# Designing a minibinder against a J domain-containing protein

The target was a J domain-containing protein from Campylobacterota, possibly represented here by a single domain.

Target sequence: MIFTYEEINDALETMSLPRYITREDIKNRYRHLAKKLHPDVGGSAEEMERLNRAYELLVGYIEDFKYSFDEIEIAKQSPILDHSQRFKP

The starting binder, 90 residues long: MSKKEIDEEKEDMLIDILLEVRLDLSRFAKRPGASIEQFERLMEKYREILEKLVPKYLDEEQAKKFKSLMEMMFAIKLKEFKRMLEEKKQ

Modelled complex:
Amino acid sequence: MIFTYEEINDALETMSLPRYITREDIKNRYRHLAKKLHPDVGGSAEEMERLNRAYELLVGYIEDFKYSFDEIEIAKQSPILDHSQRFKP
Amino acid sequence: MSKKEIDEEKEDMLIDILLEVRLDLSRFAKRPGASIEQFERLMEKYREILEKLVPKYLDEEQAKKFKSLMEMMFAIKLKEFKRMLEEKKQ
Repeated sequence: MIFTYEEINDALETMSLPRYITREDIKNRYRHLAKKLHPDVGGSAEEMERLNRAYELLVGYIEDFKYSFDEIEIAKQSPILDHSQRFKP
Repeated sequence: MSKKEIDEEKEDMLIDILLEVRLDLSRFAKRPGASIEQFERLMEKYREILEKLVPKYLDEEQAKKFKSLMEMMFAIKLKEFKRMLEEKKQ
């Protein structure tokens, strides 16, 4: 899947999501929107298509994300988990 | 926990399963040599599984809404896969 900043930004706006989020945040927002967009309303089919495309793009970005397993990147993740235990005076 | 909260958790669980099915269909579509016939067979297998789960967890009104969402998702995924295959020919 190919991603552009504009496409990602549009997907976030479609789902009313901020930029610093987890996969669970995306799923929670999808469930909220999908229930709100009633399937019995003719217009909701188009809104559901836009929602589904936005969800697919965001999750696809996460799914295809290339993780680096080098020493520097691993160290960055470790301090984020619990700074108080590492640097406690 | 109220009955309403329990029913919403069951509906959320089914929606989560549907989202995992969507992800698997997307992964299948990316496989080299994936065909429309194979994709449709996978969709049908998932539809059968989900339809068996629906009456175990959802009431009749929830089931109707879920089935509509499921069929919409399947239709969209098939259309997207067909478009991907046509783009590869060009």

The site on the target was mostly helical. It offered basic side chains (R23, K27, R31, K35), acidic ones (E49, E56), an uncharged surface including Y30, A34, M48, N52 and Y55, and a loop carrying L37, H38 and P39. The binder met it with helices 1 and 3.

Each trial made one or more replacements in the working design, the best binder up to that point, and was compared with it. All structures and outcomes were computed from models of the interface rather than measured.

## Trial 1: D12N, E20D and K30R

According to the structural model, D12N, E20D and K30R together greatly decreased predicted binding. These helix 1 positions had formed salt bridges: D12 with target R31 and K35, E20 with target R23, and K30 with target D64. The variant could not be placed reliably. Removing a charge at 12 or shortening the reach at 20 may have mattered, but neither effect was isolated.

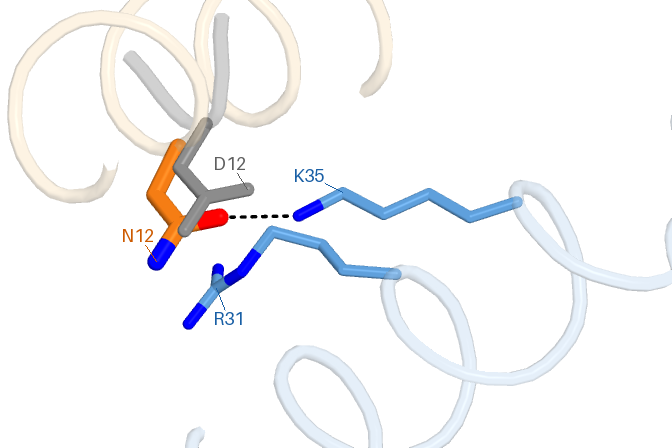
D12N beside target R31 and K35, with the old side chain gray, the new one orange and target residues blue. Each close-up shows one of several predicted models, with close polar atoms joined by dashes; the text goes by what most predictions agree on, which may be fewer bonds.

## Trial 2: M1P

For the M1P variant, we'd expect binding to be far weaker than the working design's. Binder M1 lay in a loop at the start of the chain, without lasting contact with the target, yet proline there left the binding arrangement uncertain. The contacts did not explain this.

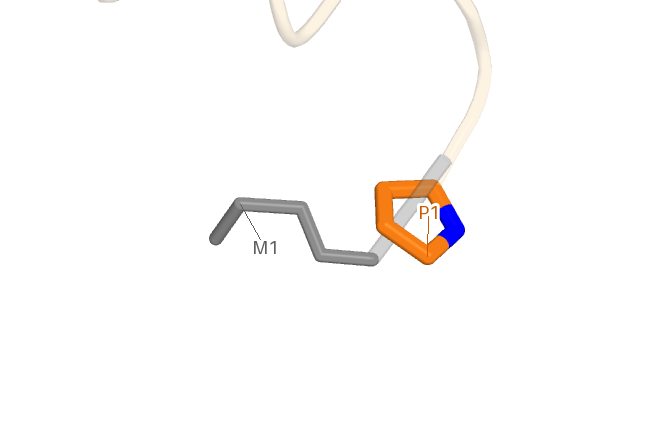
M1P laid onto the earlier design's pose, with no target residue near enough to draw.

## Trial 3: S68G

S68G was predicted to make no real difference to binding. Neither serine nor glycine at this helix 3 position touched the target consistently, although binder K77 gained packing against target E56. The serine side chain seemed dispensable at this stage, and the working design stayed unchanged.

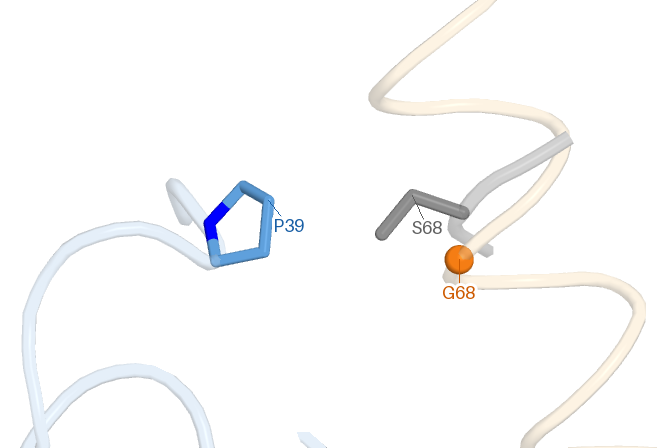
S68G near target P39.

## Trial 4: D12R, L19S and R27Q

The variant with D12R, L19S and R27Q was expected to bind far less strongly, and it had no dependable pose. In helix 1, L19 had rested against target K27, Y30 and Y55, while R27 had paired with target E63. Serine offered little hydrophobic surface, glutamine had no charge, and arginine at 12 put a positive charge where target R31 and K35 could repel it. Their separate costs were unknown.

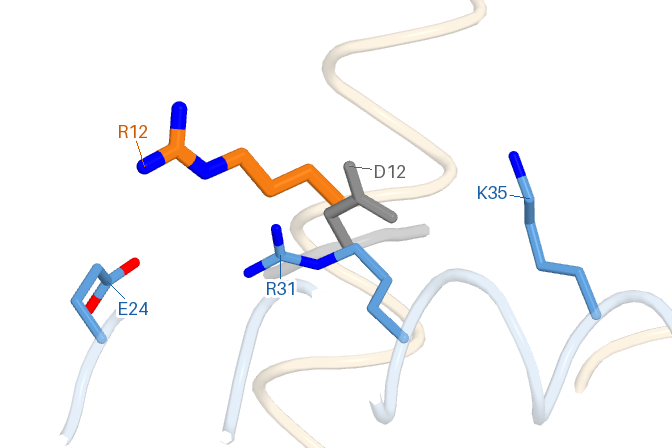
D12R with target E24, R31 and K35.

## Trial 5: D16S

D16S on the target: a predicted wash. In helix 1, D16 had packed against target R31 and formed a salt bridge with it; serine made a hydrogen bond instead. Nearby, binder D12 lost its salt bridge to that arginine, while binder K65 gained a hydrogen bond to the backbone of target K35. These exchanges may have balanced out. D16 was retained.

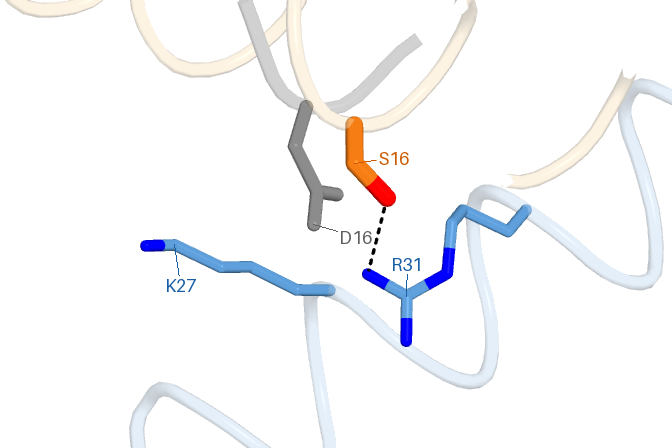
D16S with target K27 and R31.

## Trial 6: M72Q

The structural model predicted that M72Q decreased binding. M72, in helix 3, had lain against target M48, whereas the glutamine variant lacked a reliable placement. Glutamine is similar in length but ends in a polar amide, so this patch likely preferred a nonpolar partner. M72 stayed.

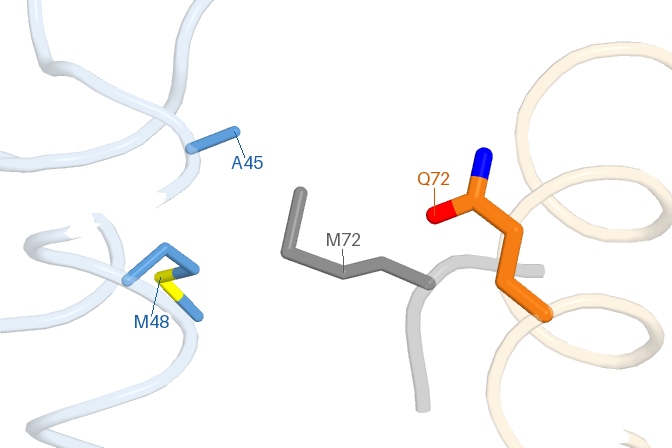
M72Q beside target A45 and M48.

## Trial 7: D16G, M72I and I76V

With D16G, M72I and I76V, we'd expect much weaker binding than the working design's. D16 had engaged target R31, M72 had met target M48, and I76, also in helix 3, had covered target E49 and N52. No trustworthy pose emerged. Glycine tends to loosen helices, and the other replacements shortened side chains used for packing, so several causes were plausible.

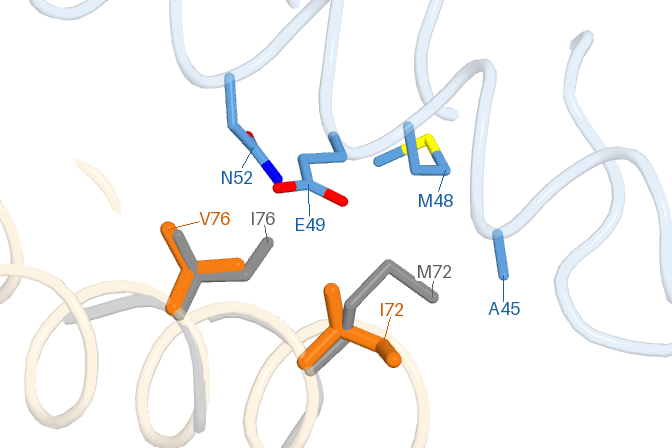
M72I and I76V laid onto the earlier design's pose, with target A45, M48, E49 and N52.

## Trial 8: K65I

K65I was predicted to improve binding. The lysine in helix 3 had made no persistent target contact, whereas isoleucine packed against target H38, and binder L69 joined it there. Binder R22 also gained a hydrogen bond to the backbone of target N52. Closer packing against the target's loop may have supplied the benefit. This variant became the working design.

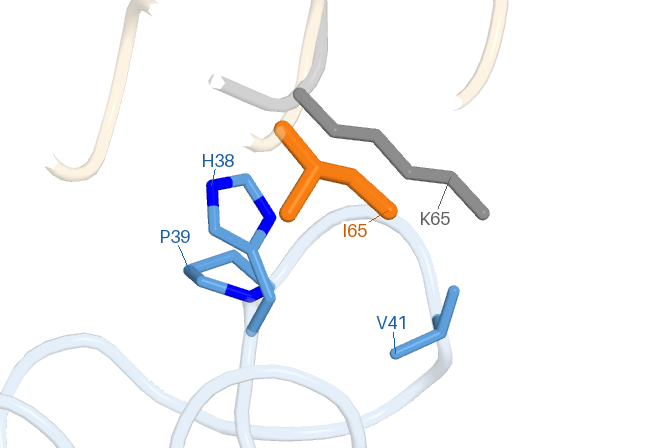
K65I with target H38, P39 and V41.

## Trial 9: D16W, L19V, R22N and R27T

The variant carrying D16W, L19V, R22N and R27T was expected to bind much less strongly. In helix 1, R22 had hydrogen-bonded to target N52, leaned on target Y55 and paired with target E56. Binder D16, L19 and R27 had made the contacts described earlier. Adding a bulky ring while shortening the other side chains may have spoiled the fit, but the pose was too uncertain to tell.

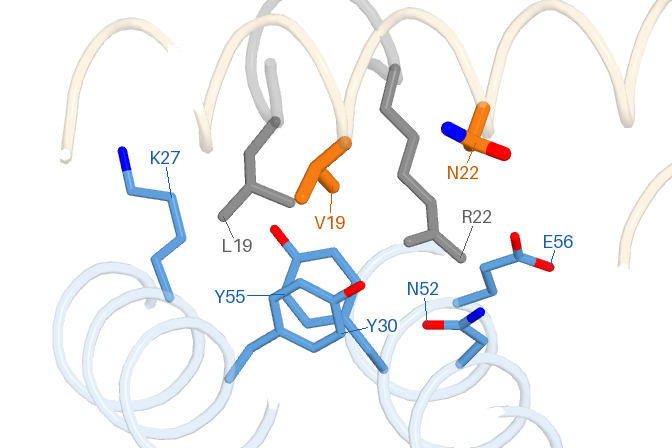
L19V and R22N with target K27, Y30, N52, Y55 and E56.

## Trial 10: D12H

D12H on the target: a large predicted impairment. Aspartate had bridged target R31 and K35, and with histidine the model found no convincing arrangement. Histidine is larger and cannot supply that negative charge. This single replacement suggested a need for an acid here, consistent with the variants containing D12N and D12R.

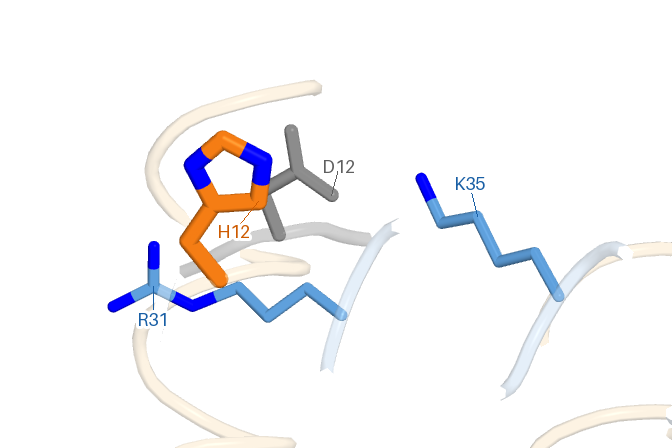
D12H beside target R31 and K35.

## Trial 11: E20Q

According to the model, E20Q sharply decreased predicted binding. In this working design, binder E20 formed a salt bridge with target K27. Glutamine held no lasting contact and the binder shifted, separating its I15 from target K35 and costing its R22 a hydrogen bond to target N52. Since glutamine nearly matches glutamate in shape, the charge was probably what mattered.

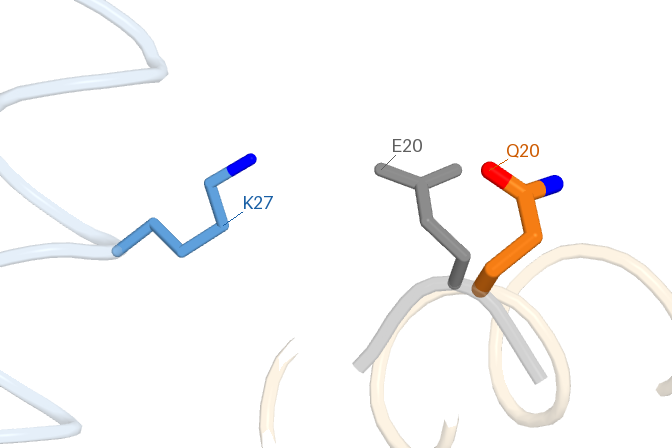
E20Q beside target K27.

## Trial 12: E11R, E20D and K77N

For the variant with E11R, E20D and K77N, we'd expect binding well below the working design's. E11, in helix 1, had lain against target K35, and E20 had paired with target K27. K77, in helix 3, had made a salt bridge with target E56. The variant's position was unresolved. Charge reversal, shorter reach and charge removal could each have contributed.

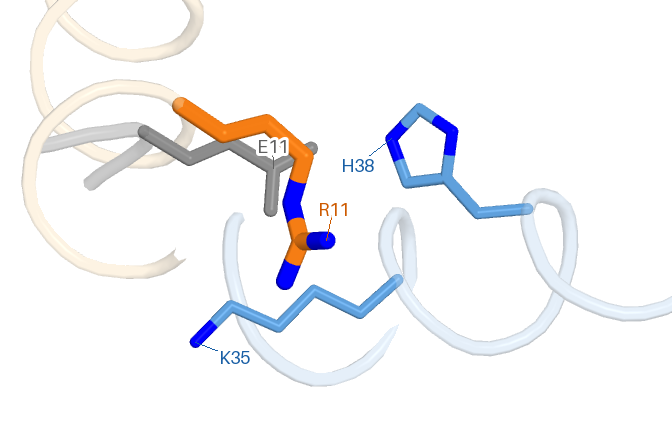
E11R with target K35 and H38.

## Trial 13: R22M, R27T and L69I

Together, R22M, R27T and L69I were predicted to improve binding. At position 22, methionine gave up arginine's hydrogen bonds and salt bridge but packed across target N52, Y55 and E56. T27 lost the link to target E63, while I69, in helix 3, preserved leucine's contacts with target A34 and H38. Binder M72 additionally reached target P39 and A45, and binder I76 reached target M48.

Broader packing may have outweighed the lost polar contacts, though no single replacement could be credited. All three entered the working design.

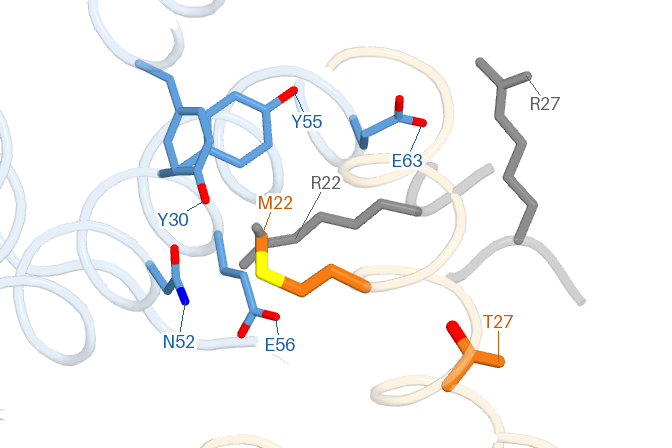
R22M and R27T with target Y30, N52, Y55, E56 and E63.

## Trial 14: L19R, K64R, M73S and K77Q

The variant with L19R, K64R, M73S and K77Q was expected to bind far less strongly. R19 still lay against target Y30 and Y55. In helix 3, R64 turned a packing contact with target D40 into a salt bridge, and S73 hydrogen-bonded to target N52, which methionine had only grazed. However, Q77 lost the salt bridge to target E56, and binder M22 lost its packing against target N52, Y55 and E56. The new polar contacts apparently could not compensate.

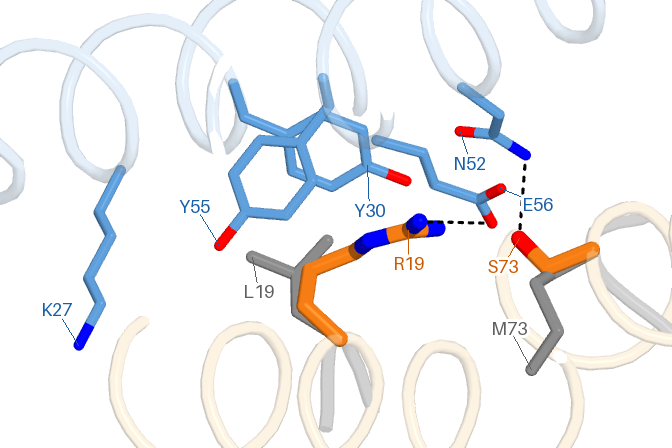
L19R and M73S with target K27, Y30, N52, Y55 and E56.

## Trial 15: A34V, I65K, E71N and M73V

A34V, I65K, E71N and M73V on the target: a predicted improvement. Binder positions 34, in a loop, and 71, in helix 3, had no regular target contact before or after. V73 only brushed target Y30, M48 and N52. The restored K65 hydrogen-bonded to target H38 and the backbone of target K35 and L37. Binder L23 gained packing on target Y55 and E56, while binder S68 and I69 lost contact with target H38.

Lysine at 65 had made no such bonds in the starting design, so its value probably depended on its surroundings, although its share of the gain was not isolated. All four replacements were carried forward.

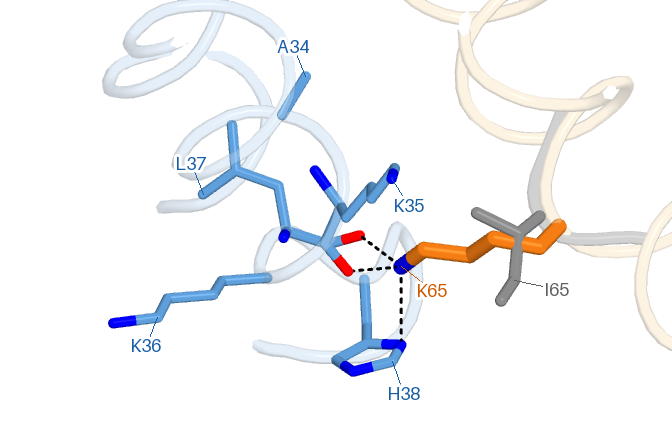
I65K with target A34, K35, K36, L37 and H38.

## Trial 16: K77S

In the structural model, K77S decreased predicted binding. Serine lost lysine's salt bridge to target E56, and binder S26 also lost its hydrogen bond to that glutamate. A long, positive side chain seemed to suit position 77, in keeping with the variants containing K77N and K77Q. The lysine was retained.

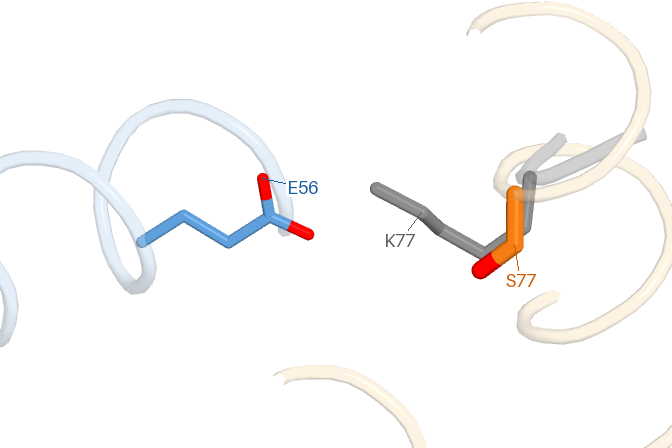
K77S near target E56.

## Trial 17: D16Q, K65F, K77Y and K79Y

With D16Q, K65F, K77Y and K79Y, we'd expect far weaker binding than the working design's. Binder D16 had paired with target R31, K77 with target E56, and K79, also in helix 3, with target E49. Binder K65 had hydrogen-bonded to the target's loop. The variant could not be placed with confidence, perhaps because so many charges were removed and bulky rings added at once.

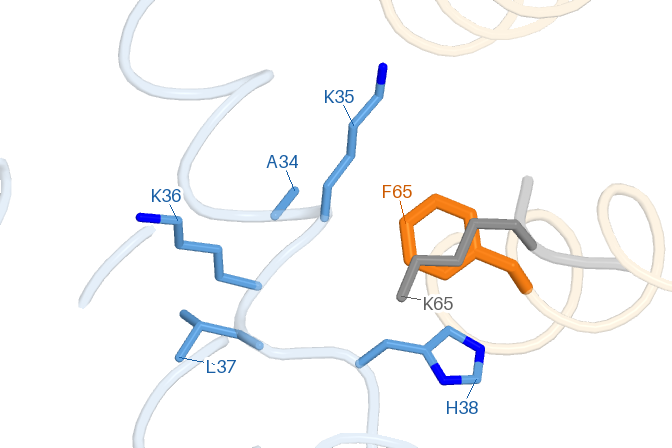
K65F with target A34, K35, K36, L37 and H38.

## The best design

The best design came from trial 15. It had a confidently modelled interface and was predicted to bind far better than the start. It carried R22M, R27T, A34V, L69I, E71N and M73V, with position 65 back to lysine.

Final sequence: MSKKEIDEEKEDMLIDILLEVMLDLSTFAKRPGVSIEQFERLMEKYREILEKLVPKYLDEEQAKKFKSIMNMVFAIKLKEFKRMLEEKKQ

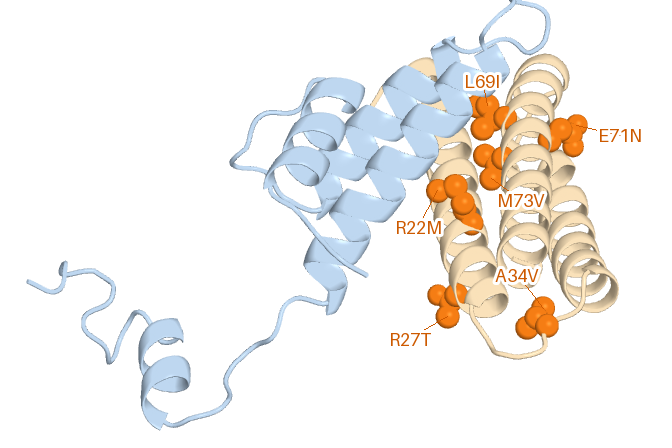
The final complex, with the target pale blue, the binder pale orange and side chains that differ from the start shown as orange spheres.

## What this target wants from a binder

The predictions favored acids on helix 1 facing the target's basic residues, above all binder D12 against target R31 and K35, and binder E20 against target R23 or K27. Binder E11 and D16 added salt bridges, although serine was tolerated at 16. On helix 3, they favored lysine at 77 for target E56, with binder K79 and R83 pairing with target E49.

Between these charged regions, the preferred design used hydrophobic side chains. Binder I15, L19, M22 and L23 covered the surface around target Y30 and Y55, binder I69 met target A34, and binder M72 and I76 met target M48. Binder position 65 could engage target H38 through isoleucine packing or lysine hydrogen bonds, depending on context.

The predictions argued against removing the charge at binder positions 12, 20 or 77, putting a polar residue such as glutamine at 72, and, for reasons unexplained, placing proline at 1. They also discouraged replacing several interface residues in ways that sacrificed existing packing, even when new polar contacts appeared.